Client: The target is an ATP-dependent 26S proteasome regulatory subunit from Methanosarcinaceae, possibly just one domain of it: MTKAGLWMRKRALIDTEPSITDEKAVEILKEFMSSQPPIGEEKASTVKVLSSSLVWKEDNEDKTRLAWWIRFIDSSFERDDSLPASVLIDAHSGEMLLFDYSRN

The starting binder is a nanobody: QVQLQESGGGLVQAGGSLRLSCAASGRTFSDYAMGWFRQAPGKEREFVATVIRSSNITVYADFVKGRFTLSRDNAKNMVYLQMNSLKPEDTAVYYCGAIKKDSYALTSSFYDYWGQGTQVTVSS

Computed backbone of the complex, before any changes:
């Protein structure tokens, strides 16, 4: 069943092993958050990772990227019923692909 | 489905300011996240600033933080980029982009629609 193709694996002849660890991806996330004034270094230091997993993500130029999908919260997330934030970081280049940050 | 038109580019001396505008047309402006990207000759289009629709925060590339301010006027279907303290390395064609799905994207290759661009040239 490939109807959910965004996070289902989609393969060409690409390296399936990440070049960066999920720990490095979390460092990249925190550095990005630290540099953003509405978030800042203090909030970024409170990041709690809820999950990290490797996914395949296709862009609009038909390139398929291996990426770390990281779900997280920080100190601005006061209740368990809040939707967590998430980020998608290219698992080879460390480029931040998506940043879904619903609290500030 | 949405059409984008940038304006406000031009020639400015280092340290100067410009305000870029992006006019969006189409019924579904409020459904799109909007962002600014730039492309210097021989380089790929790079992220400058966008509004994260889910939280209404604005995020910026590391190189522009503090100098540029993105703002949005939903009544006029306009997005603006106020650029202050311009440097010669800011010279590029600036593009307004829009994305409907994955409206959290920071990478140009995920964006659905683009304007034709406006040239910004910063002389030393």
């Amino acid at each position: 069943m490939t109807k959910a193709g965004l996070w289902m694996r989609k393969r060409a002849l690409i390296d399936t092993e990440p070049s960066i660890t999920d720990e490095k991806a979390v460092e990249i996330l925190k550095e990005f958050m630290s540099s953003q004034p509405p978030i800042g270094e203090e909030k970024a230091s409170t990041v709690k990772v809820l999950s990290s997993s490797l996914v395949w993500k296709e862009d609009n130029e038909d390139k398929t990227r291996l990426a770390w999908w990281i779900r997280f919260i920080d100190s601005s997330f006061e209740r368990d019923d809040s939707l967590p934030a998430s980020v998608l970081i290219d698992a080879h280049s460390g480029e931040m692909l998506l940043f879904d940050y619903s609290r500030n | 489905q949405v059409q984008l038109q940038e304006s406000g580019g031009g020639l400015v001396q280092a340290g100067g300011s410009l305000r870029l505008s992006c006019a969006a047309s189409g019924r579904t402006f409020s459904d799109y996240a909007m962002g600014w990207f730039r492309q210097a000759p021989g380089k790929e289009r790079e992220f400058v600033a966008t509004v994260i629709r889910s939280s209404n925060i604005t995020v910026y590339a590391d190189f522009v933080k503090g100098r540029f301010t993105l703002s949005r006027d939903n009544a006029k279907n306009m997005v603006y980029l106020q650029m202050n303290s311009l440097k010669p390395e800011d010279t590029a064609v600036y593009y307004c982009g829009a994305i409907k799905k994955d409206s959290y994207a920071l990478t140009s290759s995920f964006y659905d629609y683009w304007g034709q661009g406006t040239q910004v040239t910063v002389s030393s």

Consultant: The structures and binding effects are all predicted rather than measured, and they may be mistaken.

Client: Numbering sequentially along each chain, I start with the binder's Val59 to Ile in CDR2. The valine rests against the target's Phe32, Gln36 and Phe99. Is this design predicted to bind more strongly?

Consultant: No, it appears to bind more weakly, and no reliable pose emerges. The site may suit the compact valine better than a larger side chain. The starting sequence remains the template, the best so far, on which each design is built.

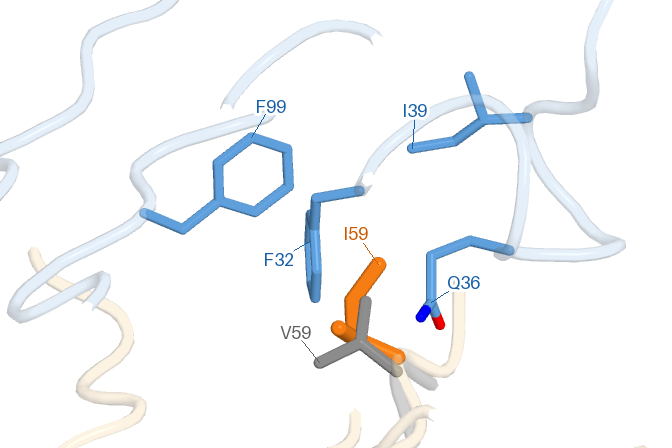
Val59 to Ile near the target's Phe32, Gln36 and Phe99, with the old side chain gray, the new one orange and target residues blue. Each close-up shows one of several predicted models, with close polar atoms joined by dashes; the description keeps to bonds found in a majority of the models.

Client: Asn56 in CDR2 has no lasting contact with the target. How does Asn56 to Pro change affinity?

Consultant: It probably raises it greatly, and this becomes the template. Proline makes no lasting contact either. Elsewhere, the binder's Ser103 gains a hydrogen bond to the target's Asp100, while its Ile52, Ser54 and Ser55 lose contacts. The loop may settle differently, but the contacts don't explain so large a gain.

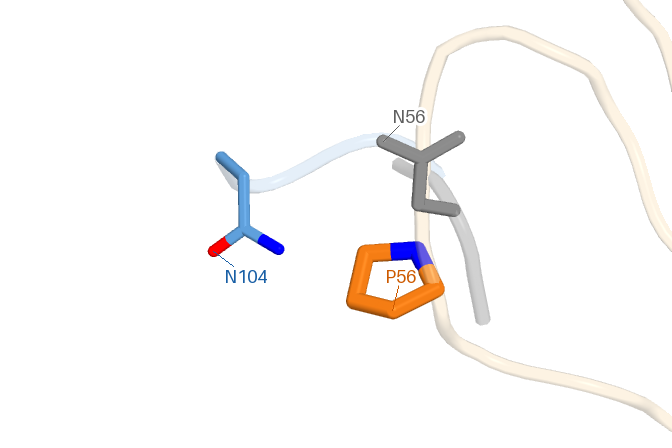
Asn56 to Pro near the target's Asn104.

Client: Ala105 in CDR3 only grazes the target's Leu97 and Leu98. Does Ala105 to Val bind less well than the template?

Consultant: No, it is predicted to bind about as well. Valine just brushes the target's Leu97, so it seems to fit without adding much. The template keeps alanine.

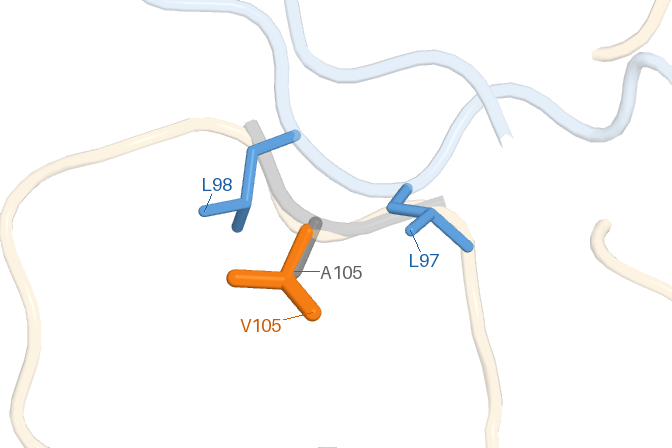
Ala105 to Val beside the target's Leu97 and Leu98.

Client: I'm planning Ala105 to Met, at that same light contact. What happens to binding?

Consultant: Predicted binding decreases sharply, so the edit is dropped. Methionine does pack against the target's Leu98, so the contacts don't account for the loss. Perhaps this position accommodates only short side chains.

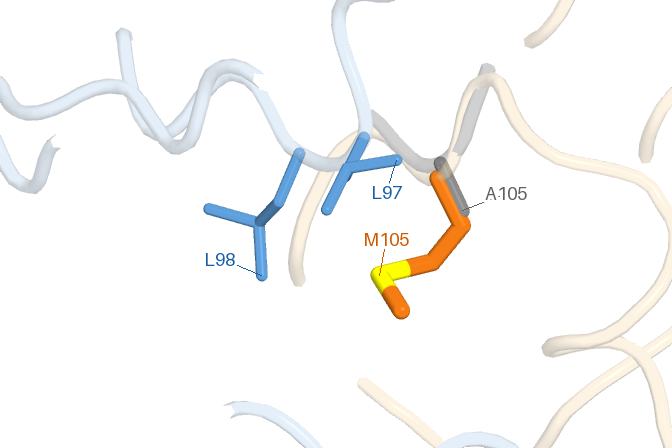
Ala105 to Met beside the target's Leu97 and Leu98.

Client: Tyr104 in CDR3 lies against the target's Phe99, and their backbones share a hydrogen bond. Would Tyr104 to Lys bind less well than the template?

Consultant: Yes, far less well in the prediction, so tyrosine stays. Lysine keeps the backbone bond and adds one to the backbone of the target's Tyr101, but no longer packs on Phe99. A flexible, charged chain is likely a poor substitute for a ring there.

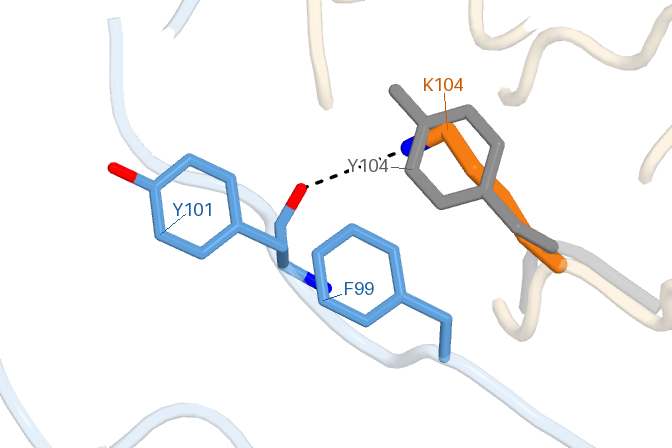
Tyr104 to Lys near the target's Phe99 and Tyr101.

Client: Next I combine Thr107 to Pro, Ser109 to Asp and Phe110 to Tyr in CDR3. On the target, the threonine contacts Glu95, Met96 and Leu97; the serine Asp59, Asn60, Glu61 and Arg65; and the phenylalanine Lys57, Asp59, Asn60, Arg65 and Leu97. Does this weaken or strengthen the association?

Consultant: It is predicted to weaken it severely, leaving no dependable pose, and the template stands. Proline removes a hydrogen-bonding side chain, and aspartate could be repelled by the target's Asp59 and Glu61, but no single edit can be blamed.

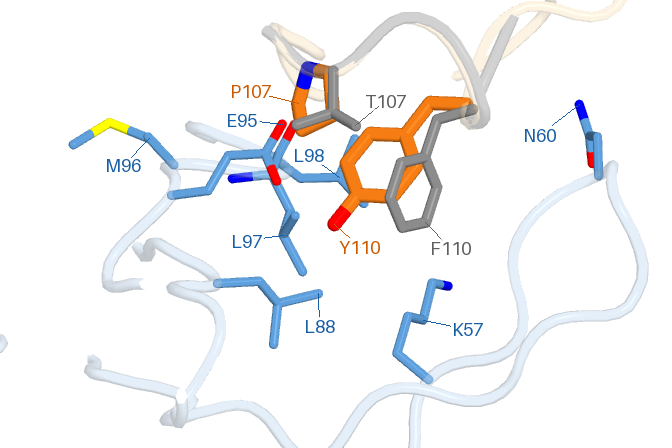
Phe110 to Tyr and Thr107 to Pro, laid onto the template's pose near the target's Lys57, Asn60, Glu95 and Leu97.

Client: Now Lys101 to Arg, Ala105 to Val and Leu106 to Phe, all in CDR3. The lysine touches the target's Leu98, near its like-charged Lys57, and the alanine grazes its Leu97 and Leu98. The leucine packs on its Phe32 and Met96 and pairs backbones with its Leu97. Is stronger binding predicted?

Consultant: Yes, it appears to bind more strongly, and all three edits enter the template. Arginine keeps lysine's contacts, and valine packs on the target's Leu98. Phenylalanine keeps leucine's contacts and adds packing on the target's Leu97, Leu98 and Phe99, though the binder's Thr107 loses some contacts. Fuller coverage of this hydrophobic patch plausibly helps, but the credit belongs to the set.

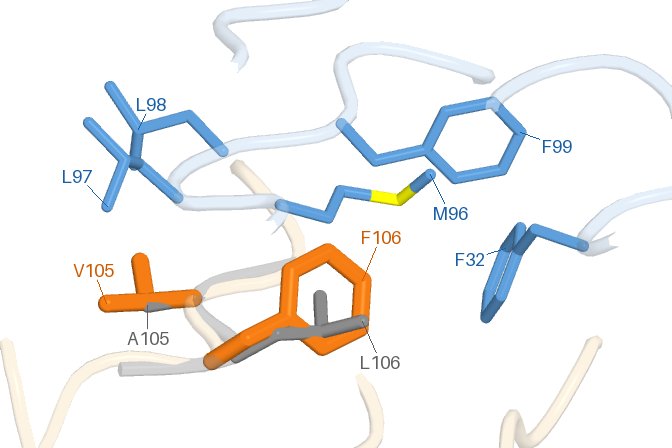
Leu106 to Phe and Ala105 to Val among the target's Phe32, Met96, Leu97, Leu98 and Phe99.

Client: Ile57 in CDR2 nestles against the target's Pro38, Tyr101, Arg103 and Asn104. Phe110 touches the target's Lys57, Asp59, Asn60 and Leu98, and Asp112 in CDR3 hydrogen-bonds to its Asn60. How do Ile57 to Ser, Phe110 to Tyr and Asp112 to Tyr together change affinity?

Consultant: They probably lower it greatly, and none is kept. Serine makes no persistent contact, Tyr110 loses the target's Leu98, and Tyr112 leans on its Asn60 without the hydrogen bond. Losing isoleucine's broad packing is a plausible cause, though the edits aren't separated.

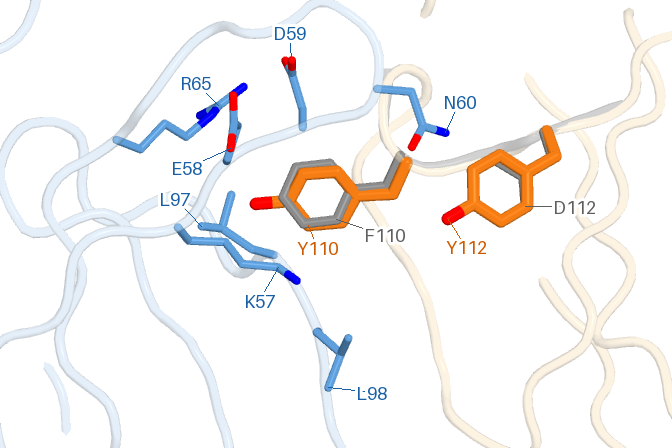
Phe110 to Tyr and Asp112 to Tyr near the target's Lys57, Asp59, Asn60 and Leu98.

Client: Val105 touches the target's Leu98, Phe106 covers the hydrophobic patch, and Ser109 bonds to the target's Asp59 and Asn60, beside its Glu61. With Val105 to Ala, Phe106 to Ile and Ser109 to Asp, does the design bind less well than the template?

Consultant: Yes, it is expected to bind much less well, with no credible pose, so the template holds. Smaller side chains may leave the patch underfilled, and aspartate again faces acidic neighbors. Either could contribute.

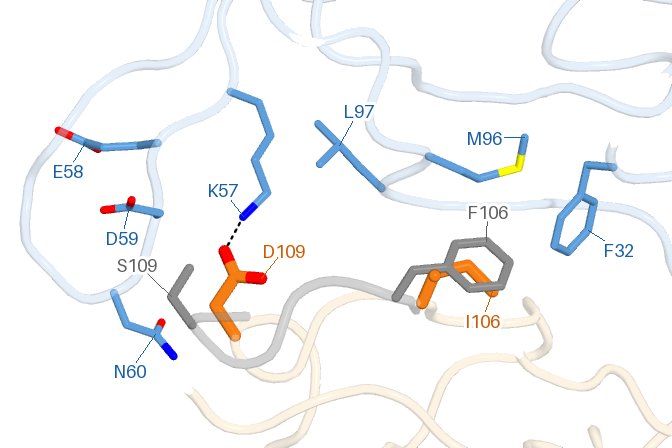
Phe106 to Ile and Ser109 to Asp near the target's Phe32, Asp59, Asn60 and Met96.

Client: I'm planning Pro56 to Asp. The proline only skims the target's Arg103 and Asn104. What happens to binding?

Consultant: Predicted binding stays about level, and the template keeps proline. Aspartate brushes the target's Asn104 and forms no salt bridge with its Arg103. Proline's rigidity therefore seems dispensable in this template.

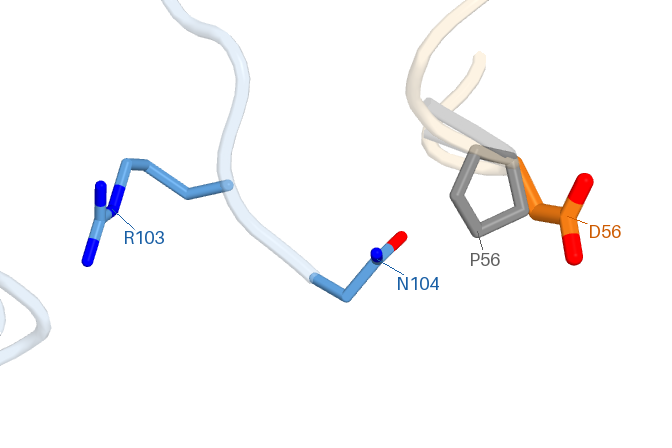
Pro56 to Asp beside the target's Arg103 and Asn104.

Client: Tyr104 now packs on the target's Phe99 and Tyr101, with its backbone bond intact. Would Tyr104 to Arg bind less well than the template?

Consultant: Yes, far less well by prediction, and no convincing pose is found. As with lysine, a long, positive side chain seems ill suited to this aromatic surface. Tyrosine stays.

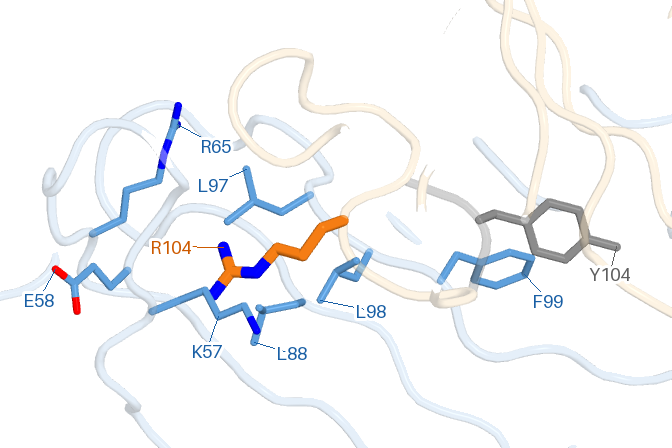
Tyr104 to Arg, laid onto the template's pose with the target's Leu97, Leu98 and Phe99.

Client: Thr107 is down to a hydrogen bond with the target's Glu95. Does Thr107 to Ile weaken or strengthen the association?

Consultant: It is predicted to strengthen it, and isoleucine joins the template. The hydrogen bond gives way to packing on the target's Glu95 and Leu97. Isoleucine keeps threonine's branched shape, and its extra nonpolar surface probably outweighs a bond that water can also supply.

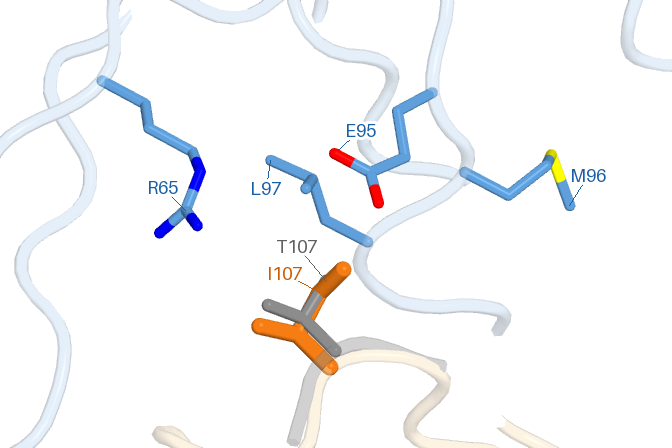
Thr107 to Ile beside the target's Glu95, Met96 and Leu97.

Client: Val59 sits against the target's Phe32 and Gln36. In CDR3, Asp102 grazes the target's Asp100 and Ser102, and Ser103 hydrogen-bonds to that Asp100. Are Val59 to Ile, Asp102 to Gly and Ser103 to Gly together predicted to bind more strongly?

Consultant: No, the design appears to bind far more weakly, has no trustworthy pose and is set aside. Isoleucine at 59 was already unfavorable alone, and the glycines remove a hydrogen-bonding side chain and may loosen the loop. Their shares are unknown.

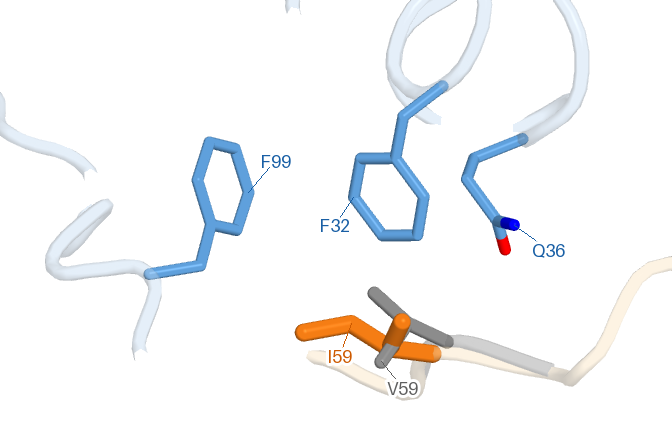
Val59 to Ile, laid onto the template's pose near the target's Phe32, Gln36 and Phe99.

Client: Phe110 lies against the target's Lys57, Asp59 and Leu98, and its backbone bonds to the target's Asn60. How does Phe110 to Asp change affinity?

Consultant: It probably leaves it about unchanged, so phenylalanine stays. Aspartate loses the target's Leu98 but forms a salt bridge with its Lys57 and keeps the backbone bond. The charge pair may offset the lost packing.

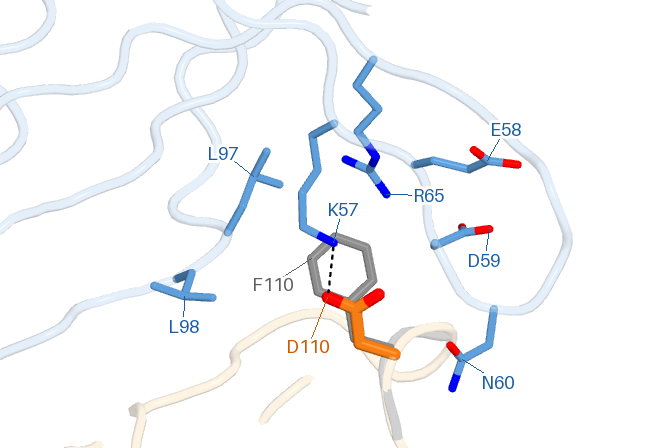
Phe110 to Asp near the target's Lys57, Asp59, Asn60 and Leu98.

Client: Back at Tyr104, against the target's Phe99 and Tyr101, does Tyr104 to Val bind less well than the template?

Consultant: Yes, the prediction is much weaker binding, and tyrosine is retained. Valine keeps the backbone bond and packing with the target's Phe99 but loses its Tyr101. Alongside lysine and arginine, this suggests that the site needs a broad ring, and that hydrophobicity alone is insufficient.

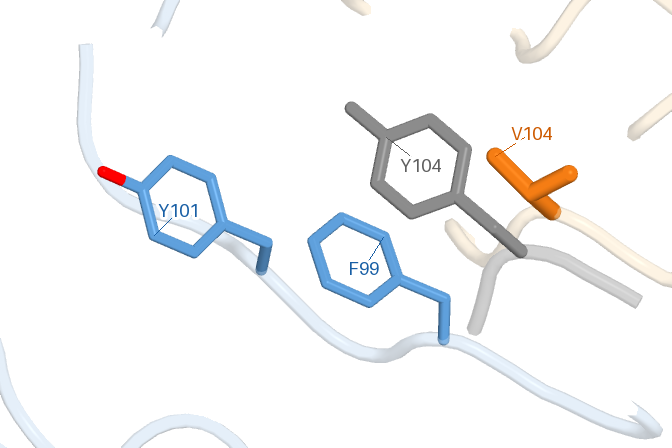
Tyr104 to Val beside the target's Phe99 and Tyr101.

Client: I'm planning Val59 to Trp, where valine meets the target's Phe32 and Gln36. What happens to binding?

Consultant: Computed binding drops steeply, so valine stays. Tryptophan additionally reaches the target's Met33, Ile39 and Phe99, but the binder's Ser54, Ser55 and Ile57 each lose a contact. Its bulk may push CDR2 out of place, which fits isoleucine's poor showing.

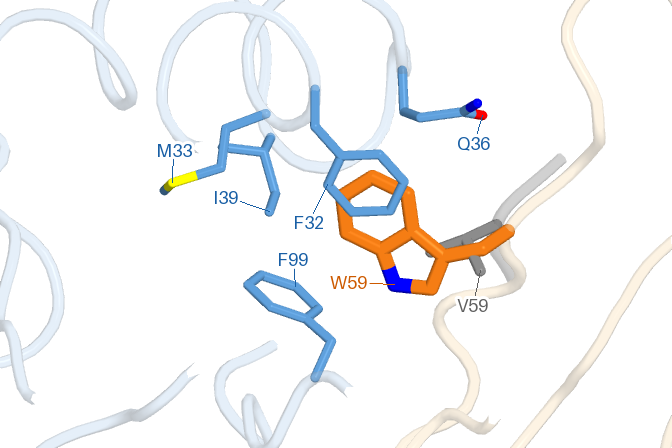
Val59 to Trp among the target's Phe32, Met33, Gln36, Ile39 and Phe99.

Client: Consider Ile52 to Leu in CDR2, Pro56 to Asp and Asp102 to Glu. On the target, the isoleucine only brushes Tyr101 and Ser102, the proline Arg103 and Asn104, and the aspartate Asp100 and Ser102. Would this bind less well than the template?

Consultant: Yes, it is expected to bind far less well, without a reliable pose, and the template stands. Pro56 to Asp was neutral alone on an earlier template, which points toward the other edits or the combination. Such light contacts don't explain the loss.

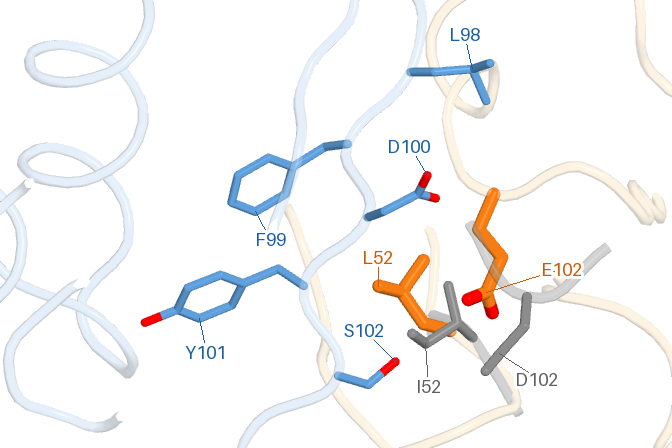
Asp102 to Glu and Ile52 to Leu, laid onto the template's pose near the target's Asp100, Tyr101 and Ser102.

Client: Ser54 in CDR2 hydrogen-bonds to the target's Ser102. Does Ser54 to Thr weaken or strengthen the association?

Consultant: It is predicted to do neither, and serine stays. Threonine keeps that bond and adds another through its backbone. The shared hydroxyl probably makes the two interchangeable here.

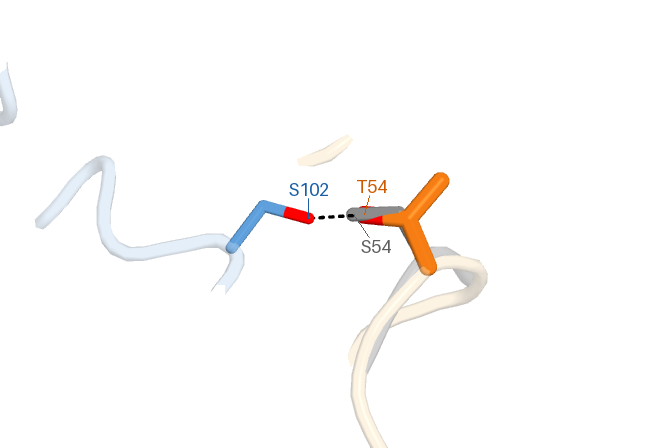
Ser54 to Thr beside the target's Ser102.

Client: Tyr111 in CDR3 contacts the target only through a backbone hydrogen bond to its Asn60. Is Tyr111 to Ser predicted to bind more strongly?

Consultant: No, it appears to bind far more weakly, with no convincing pose, so tyrosine stays. Serine could make the same backbone bond, so the contacts offer no explanation. The ring may support the loop's own shape.

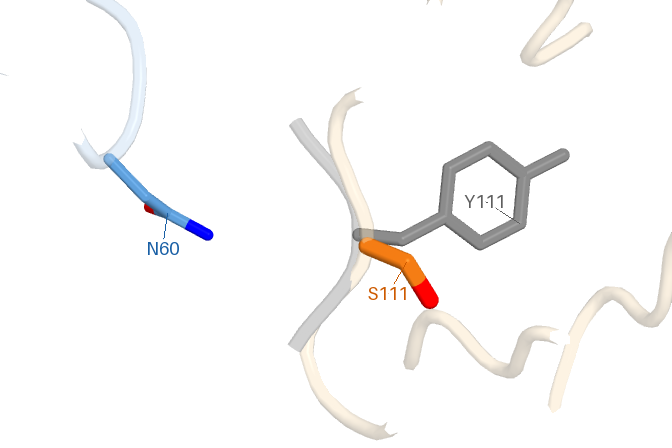
Tyr111 to Ser, laid onto the template's pose beside the target's Asn60.

Client: Which design is best overall?

Consultant: The one carrying Asn56 to Pro, Lys101 to Arg, Ala105 to Val, Leu106 to Phe and Thr107 to Ile. It is predicted to bind far better than the start, with a confidently modelled interface. Its sequence is: QVQLQESGGGLVQAGGSLRLSCAASGRTFSDYAMGWFRQAPGKEREFVATVIRSSPITVYADFVKGRFTLSRDNAKNMVYLQMNSLKPEDTAVYYCGAIKRDSYVFISSFYDYWGQGTQVTVSS

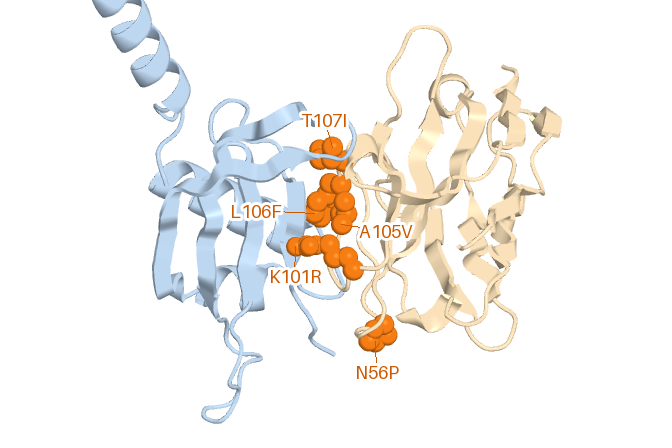
The final complex, with the target pale blue, the binder pale orange and the side chains that differ from the start as orange spheres.

Client: What does this target want from a binder?

Consultant: The predictions favor a CDR3 that pairs backbones with the target's Leu97 and Phe99 and covers the nonpolar surface around them. On the binder, that means tyrosine at 104, a short side chain at 105, isoleucine at 107 and, on evidence from combined edits, phenylalanine at 106. Further along, the favored design keeps Ser109, Tyr111 and Asp112, all bonded to the target's Asn60, while position 110 accepts phenylalanine or aspartate beside the target's Lys57.

In the binder's CDR2, they favor compact valine at 59, a well-packed isoleucine at 57, serine or threonine at 54, and proline at 56, where aspartate also serves. They disfavor enlarging 59, methionine at 105, and removing the ring at 104 or 111. Aspartate at 109, facing the target's acidic residues, is suspect, though it appears only in combinations.